Q: The target is a multiphosphoryl transfer protein from unclassified Chloroflexota, possibly just one domain: MTSHDLVFRDRYGLHPRAAMRIQQTAGAFRSRVTIQSVTAGGAPVEARSMISLVSAGIRQGDTIRLAAEGEDEAAAVAALRALIEQGVCHP

The starting binder is a nanobody, numbered sequentially: QVQLVESGGALVQPGGSLRLSCAASGFTSSINAMRWYRQAPGKEREWVAGMSVEFGITSYEDSVKGRFTISRDDARNTVYLQMNSLKPEDTAVYYCNVLNGRDYWGQGTQVTVSS

Folding the sequences together gives this model.
Amino acid sequence: MTSHDLVFRDRYGLHPRAAMRIQQTAGAFRSRVTIQSVTAGGAPVEARSMISLVSAGIRQGDTIRLAAEGEDEAAAVAALRALIEQGVCHP
Amino acid sequence: QVQLVESGGALVQPGGSLRLSCAASGFTSSINAMRWYRQAPGKEREWVAGMSVEFGITSYEDSVKGRFTISRDDARNTVYLQMNSLKPEDTAVYYCNVLNGRDYWGQGTQVTVSS
């Protein structure tokens, strides 16, 4: 398993369009990818689930934990880090 | 109308090479990820390779690492699978897949590796 903590960057938080970009990016990889709000202390949610992502309550500036488990876990975390660090939809 | 079209499948000898293409059209937003799957006769469809199109980050199933390369065109609407050093166990129908809210699949292209 590989994990990395970072600050979530989107002016409007993890809204449906942002969740779709995260879902699409996570979907490139075989590994199971989760996102957890460290700030809010909630459970990890599946990055491929639009409903789980938008329900997680993640906002601009929250600290989140990306985690991936599988044979391409390092590549999955790298791609999601790149997406989130640039700002998902609204930097 | 969303459409994924695979092409490039053929009959080749062991050790040969093929290049598969997957052209995507009809999507209302940019495609951020494309994947290749394959299905051999009597087996379940299995993941082969994936690419984050925006970032060019790729991943491969262990049995194809070093032999297969996924790439994209400049417009990011066509993804390729270069297959080198082909083996009989690579024989399968190859499918392109996009996850954009839900899964979209092409019709598949047949690759046969045989003497």

A: Every structure here is computed rather than measured, as is every verdict on whether binding rises, falls or holds.

Q: Round 1 mutates the binder's asparagine 32 to lysine, phenylalanine 55 to valine and leucine 99 to glutamine. Asn32 hydrogen-bonds to target Gln24, Phe55 rests against target Ala82, Leu83 and Gln86, and Leu99 meets target Gln23. Is predicted binding more or less avid?

A: Much less, the predictions suggest. No reliable pose emerges. Valine may be too short to cover Phe55's patch, though any of the mutations could be responsible.

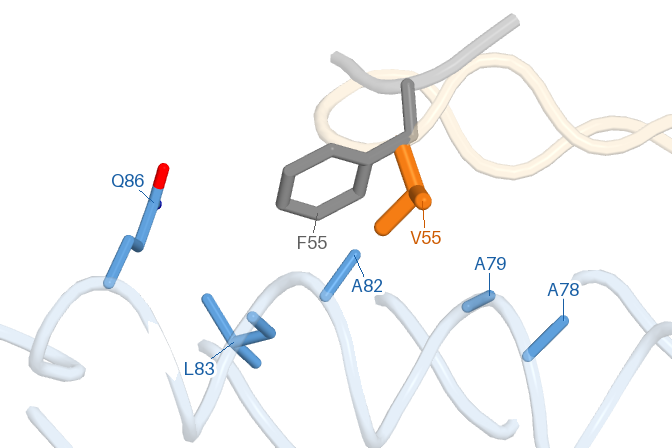
Phenylalanine 55 to valine, overlaid on the parent's pose near target Ala82, Leu83 and Gln86, with old side chains gray, new ones orange and target residues blue. Each close-up shows one of several predicted models, with close polar atoms joined by dashes; the description keeps to bonds found in a majority of the models.

Q: Round 2 takes arginine 35 to aspartate, phenylalanine 55 to methionine and serine 59 to tyrosine. Arg35 hydrogen-bonds to the target's Gly27 backbone, Ser59 to its Asp72. Is this predicted to strengthen binding?

A: No, it is expected to weaken it greatly, and the placement is uncertain. Aspartate cannot donate arginine's hydrogen bond, and tyrosine may crowd the target.

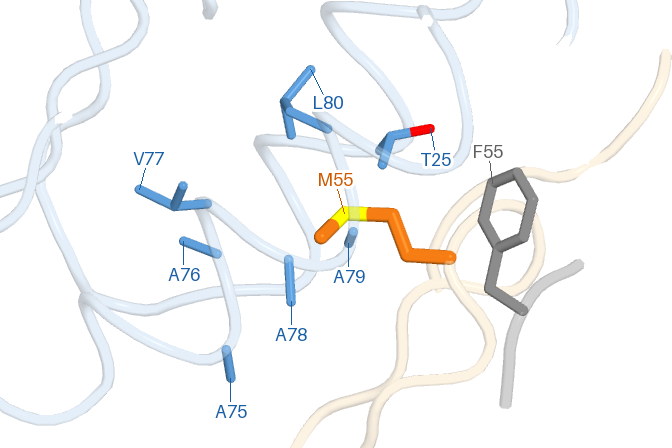
Phenylalanine 55 to methionine, overlaid near target Ala75, Ala78 and Ala79.

Q: Round 3 pairs glutamate 54 to valine with serine 59 to leucine. In CDR2, Glu54 forms a salt bridge with target Arg21 and a hydrogen bond with target Gln86. Would I regret ordering this?

A: Probably; predicted binding gets far worse, with no convincing pose. Both replacements are hydrocarbons, which may leave polar target groups without partners.

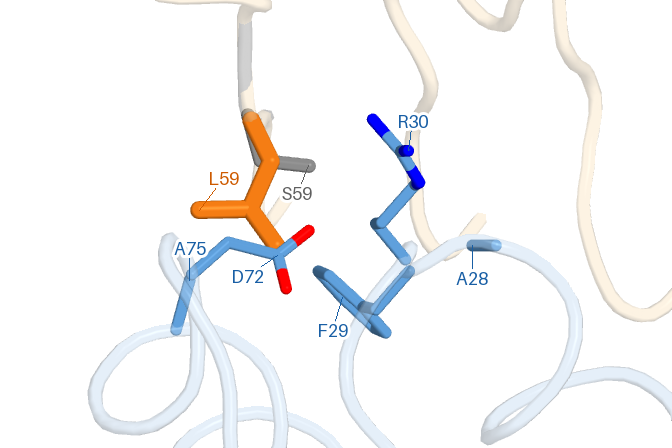
Serine 59 to leucine, overlaid near target Phe29 and Asp72.

Q: Round 4 is asparagine 32 to aspartate and asparagine 100 to alanine. Both asparagines hydrogen-bond to target Gln24. Before I order it, does it hurt binding?

A: Yes, predicted binding suffers badly, and no dependable complex forms. Altering two partners of Gln24 at once may be too much.

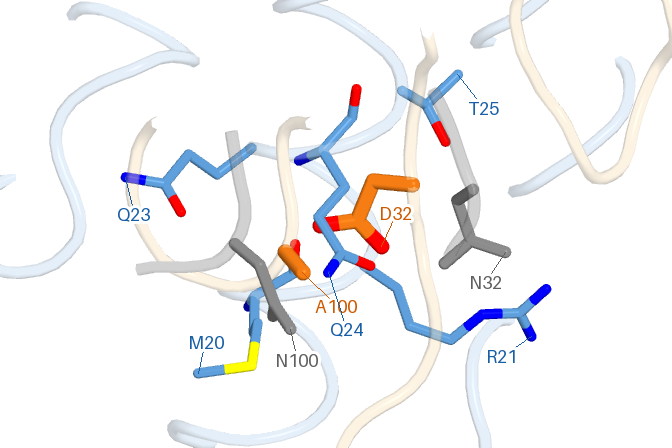
Asparagine 32 to aspartate and asparagine 100 to alanine, overlaid around target Gln24.

Q: Round 5 takes arginine 35 to lysine and serine 52 to alanine. Arg35, in CDR1, lies against target Gly27 and Ala28, near the like-charged target Arg48; Ser52 touches target Phe29. Is this deleterious?

A: No, it is predicted to be advantageous, and becomes the parent sequence. The contacts stay the same, so they don't explain the gain. Alanine may simply suit an aromatic neighbor better than serine does.

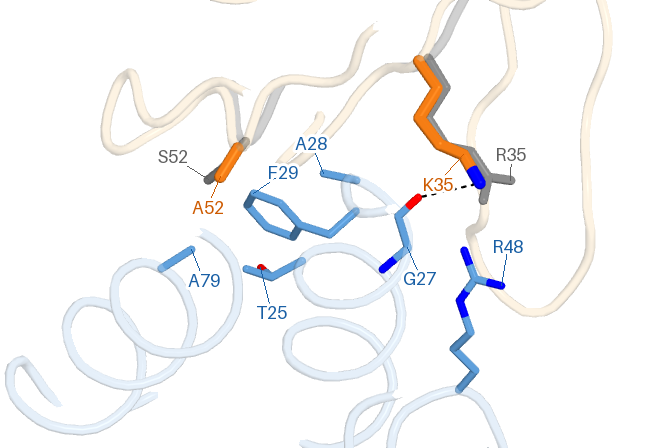
Arginine 35 to lysine and serine 52 to alanine, with target Gly27, Ala28, Phe29 and Arg48.

Q: Round 6 has isoleucine 31 to proline, serine 59 to asparagine and valine 98 to isoleucine. Ile31 grazes target Gln24, Ser59 holds target Asp72, and Val98 has no lasting contact. Is it predicted to bind better?

A: No, it is modelled as far worse, without a trustworthy pose. Proline could distort CDR1, or asparagine could fit poorly in serine's place.

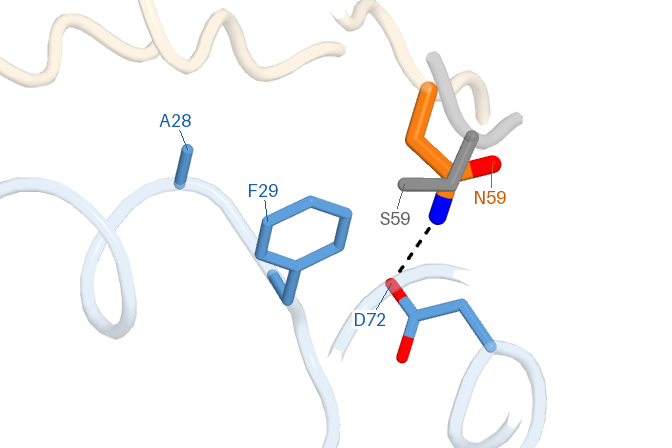
Serine 59 to asparagine, beside target Phe29 and Asp72.

Q: Round 7 brings isoleucine 31 to valine, serine 59 to alanine and glycine 101 to leucine. Gly101, in CDR3, makes a backbone hydrogen bond to target Gln23. More or less avid?

A: Apparently neither; predicted binding looks unchanged, so the parent stays. Val31 has no steady contact. Ala59 loses the hydrogen bond but nestles against target Phe29 and Asp72, while Leu101 keeps its backbone bond and reaches target Met20 and Met50. Added packing may offset the lost bond.

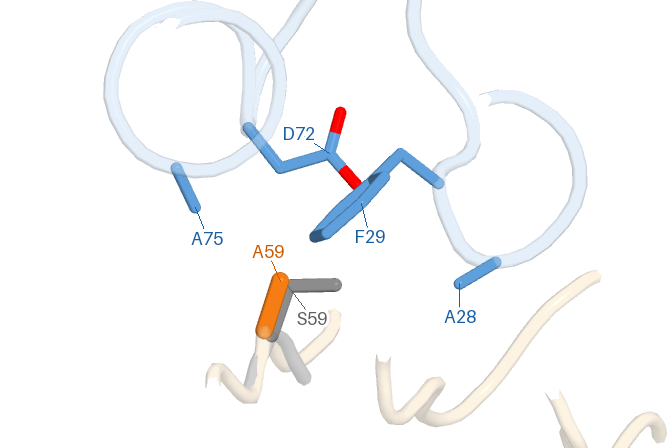
Serine 59 to alanine, beside target Phe29 and Asp72.

Q: Round 8 combines isoleucine 31 to aspartate, glycine 50 to alanine and glycine 101 to aspartate. Gly50 only brushes target Ala28. Is this expected to strengthen binding?

A: No, it is predicted to weaken it sharply, leaving no credible pose. Asp101 may dislike the methionines that leucine reached, and position 50 may lack room for a methyl group.

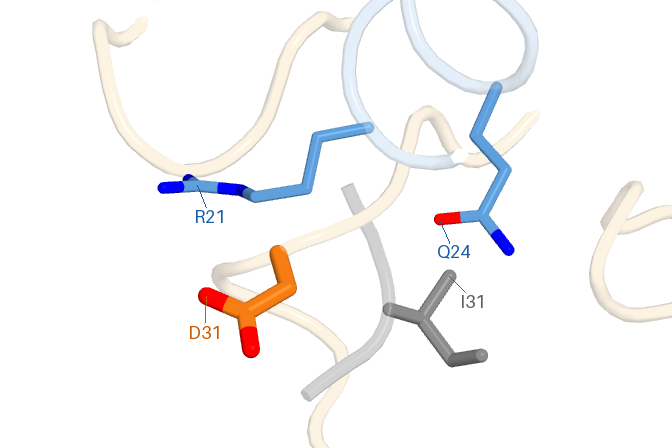
Isoleucine 31 to aspartate, near target Arg21 and Gln24.

Q: Round 9 is glutamate 54 to tyrosine, leucine 99 to aspartate and asparagine 100 to arginine. In this parent, Leu99 contacts target Gln23, Gly27 and Arg48, while Asn100 skims target Met20, Gln23 and Gln24. Would I regret it?

A: Probably; computed binding drops steeply and the pose is unresolved. Losing Glu54's salt bridge while putting charges into CDR3 is a plausible cause.

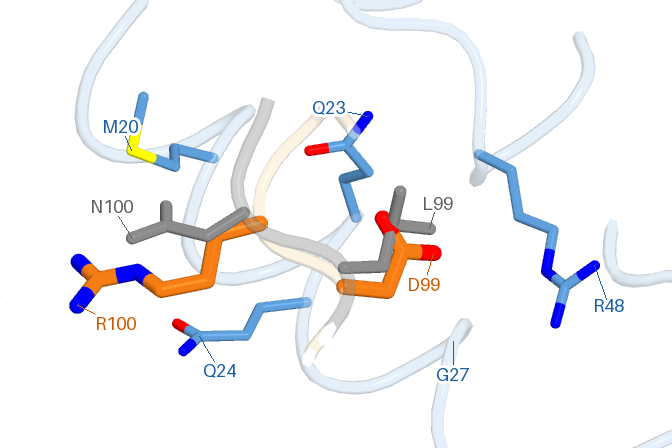
Leucine 99 to aspartate and asparagine 100 to arginine, overlaid near target Gln23, Gln24 and Arg48.

Q: Round 10 takes isoleucine 31 to threonine, glutamate 54 to isoleucine and asparagine 100 to aspartate. Of these, only Glu54 is firmly engaged, with target Arg21 and Gln86. Does this hurt binding?

A: Yes, predicted binding suffers. Thr31 still grazes target Gln24, and Asp100 hydrogen-bonds to it. Ile54 settles against target Ala79, Ala82 and Leu83, but Phe55 loses target Leu83 and Gln86. Isoleucine seems to give up the salt bridge only to compete with its neighbor.

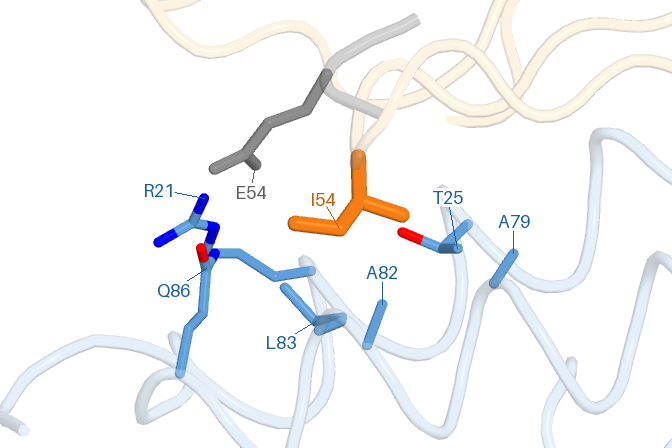
Glutamate 54 to isoleucine, among target Arg21, Ala82, Leu83 and Gln86.

Q: Round 11 has lysine 35 to arginine, glutamate 54 to phenylalanine and isoleucine 57 to alanine. Lys35 bonds to the target's Gly27 backbone; Ile57 sits among its Phe29, Ala75, Ala78 and Ala79. Is this deleterious?

A: Yes, severely so by prediction, with no settled pose. Arginine worked in the starting design, so suspicion falls on the lost salt bridge and the hydrophobic space Ala57 would leave empty.

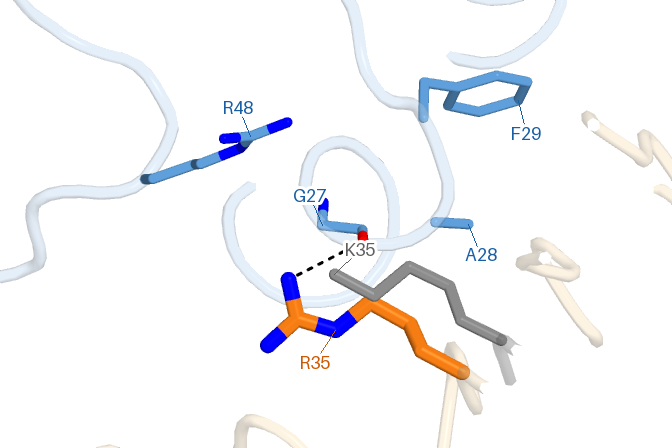
Lysine 35 to arginine, near target Gly27, Ala28 and Arg48.

Q: Round 12 changes lysine 35 to tyrosine, glutamate 54 to tyrosine and phenylalanine 55 to leucine. Their target partners include Gly27, Arg21 and Leu83, respectively. Is it expected to bind better?

A: No, predicted binding is far worse, and the binder cannot be placed reliably. Disturbing three anchors together probably costs too much.

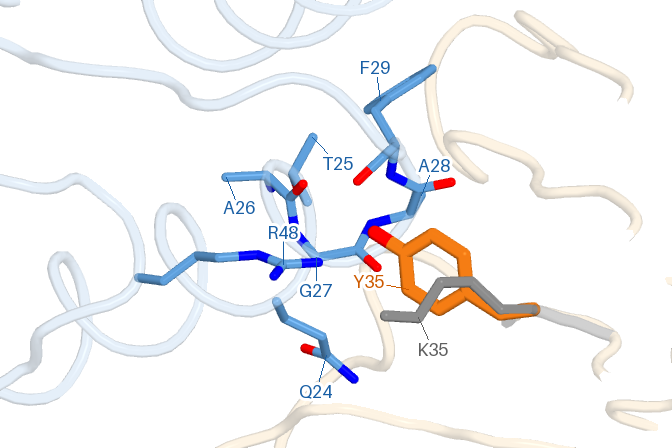
Lysine 35 to tyrosine, overlaid near target Gly27, Ala28 and Arg48.

Q: Round 13 is glutamate 54 to arginine, serine 59 to proline and leucine 99 to lysine. The old residues meet target Arg21, Asp72 and Arg48, respectively. More or less avid?

A: Far less, it seems from the prediction, which finds no firm pose. Both new positive charges would face target arginines and may be repelled.

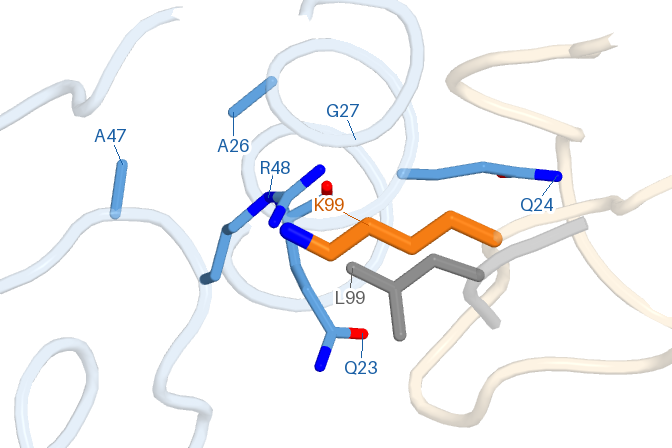
Leucine 99 to lysine, overlaid near target Gln23, Gly27 and Arg48.

Q: Round 14 pairs isoleucine 57 to phenylalanine with serine 59 to asparagine. Ile57 fills the space between target Phe29 and the nearby helix, and Ser59 bonds to target Asp72. Is this predicted to strengthen binding?

A: No, modelled binding weakens greatly. Asn59 keeps the hydrogen bond, but Phe57 touches only target Ala78 and Ala79, losing Phe29 and Ala75. The ring may fit poorly, though asparagine could share the blame.

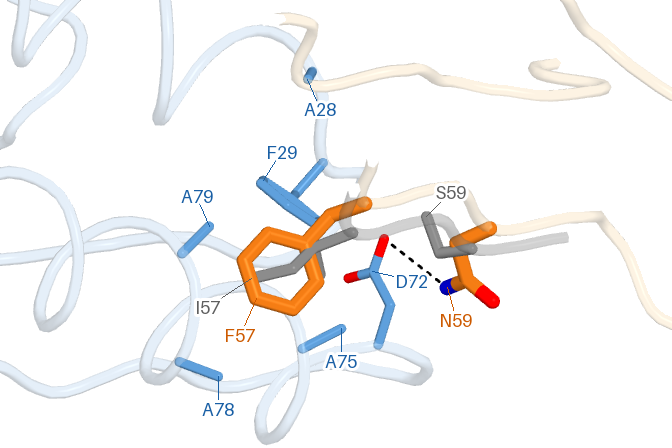
Isoleucine 57 to phenylalanine and serine 59 to asparagine, with target Phe29, Asp72, Ala78 and Ala79.

Q: Round 15 takes serine 30 to threonine, valine 98 to alanine and leucine 99 to phenylalanine. Ser30 brushes target Gln24, Val98 has no steady partner, and Leu99 contacts target Gln23, Gly27 and Arg48. Would I regret it?

A: Not really; predicted binding is about unchanged, and the parent stays. Thr30 and Ala98 make no lasting contact, and Phe99 only skims target Gly27. Asn32's hydrogen bond and some packing by Lys35 and Phe55 also disappear, so the contacts don't explain the tie.

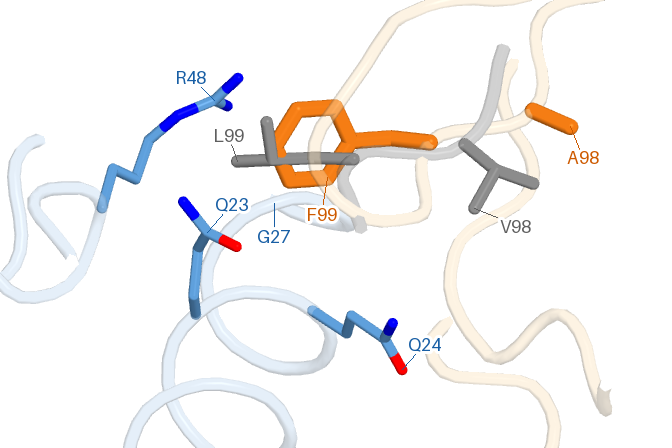
Leucine 99 to phenylalanine and valine 98 to alanine, near target Gln23, Gly27 and Arg48.

Q: Round 16 has serine 30 to proline, asparagine 100 to serine and arginine 102 to glycine. Ser30 and Asn100 touch the target lightly around Gln24, and Arg102 has no steady contact. Does this hurt binding?

A: No, it is predicted to help, and becomes the parent sequence. Pro30 makes no steady contact, but the backbones of Ser100, Gly101 and Gly102 all hydrogen-bond to target Gln24. Leu99 shifts onto that residue too, and Lys35 is no longer near target Arg48. Smaller side chains may let CDR3 wrap around the glutamine.

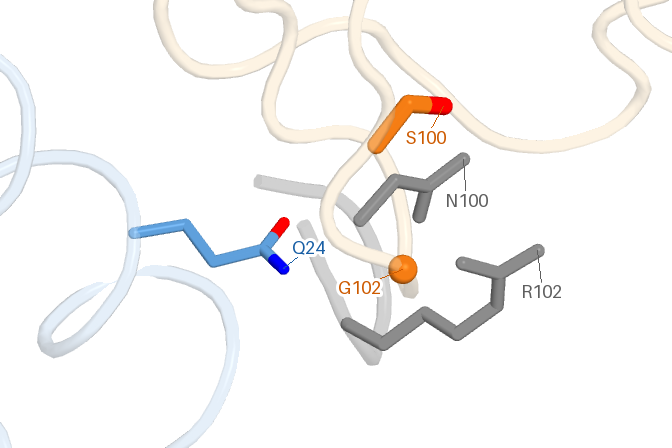
Asparagine 100 to serine and arginine 102 to glycine beside target Gln24, with the old binder overlaid on the new pose.

Q: Round 17 is asparagine 32 to aspartate, lysine 35 to arginine and glycine 101 to phenylalanine. Asn32 and the Gly101 backbone bond to target Gln24, and Lys35 to target Gly27. Is this deleterious?

A: No, it is predicted to be advantageous and is carried forward. All those hydrogen bonds survive. Asp32 adds a salt bridge to target Arg21, which Pro30 now touches, and Phe101 lies against target Arg17, Met20 and Arg21. Charge pairing and added packing plausibly both contribute. Asp32 also appeared in round 4, so that loss may reflect Ala100 or the different context.

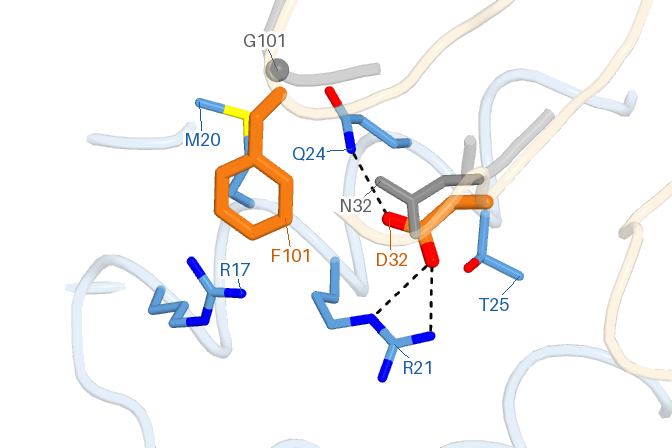
Asparagine 32 to aspartate and glycine 101 to phenylalanine, with target Arg17, Met20, Arg21 and Gln24.

Q: Which design comes out best?

A: Round 17's, with a confident modelled interface and far better predicted binding than the start. It carries Pro30, Asp32, Ala52, Ser100, Phe101 and Gly102, with Arg35 restored: QVQLVESGGALVQPGGSLRLSCAASGFTSPIDAMRWYRQAPGKEREWVAGMAVEFGITSYEDSVKGRFTISRDDARNTVYLQMNSLKPEDTAVYYCNVLSFGDYWGQGTQVTVSS

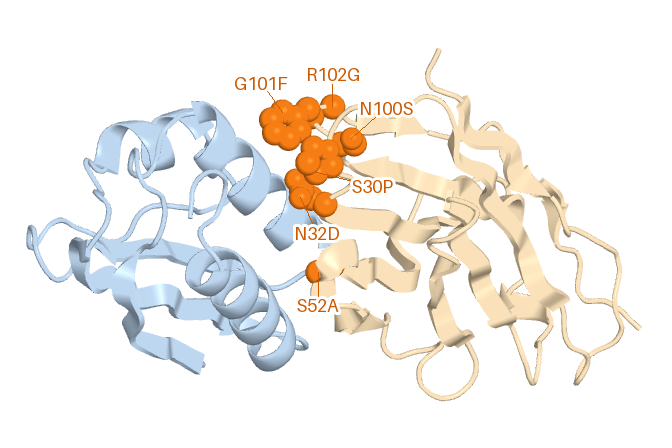
The final complex, target pale blue and binder pale orange, with side chains that differ from the start as orange spheres.

Q: What does this target want from a binder?

A: The predictions favor acidic binder residues at 32 and 54, pairing with target Arg21, and a CDR3 whose backbone can hydrogen-bond to target Gln24, with small residues at 100 and 102. Arginine or lysine at 35 bonds to the target's Gly27 backbone.

They also favor well-fitted hydrophobic groups: Phe55 against target Ala82 and Leu83, Ile57 and Ala52 against target Phe29, and Phe101 over target Met20. Position 59 does best small, with serine bonding to target Asp72.

Variants that replace Glu54, Phe55 or Ile57, enlarge 59 or put a charge at 99 all have worse predicted binding, so those changes look best avoided. Since mutations always come in groups here, each individual preference remains an inference.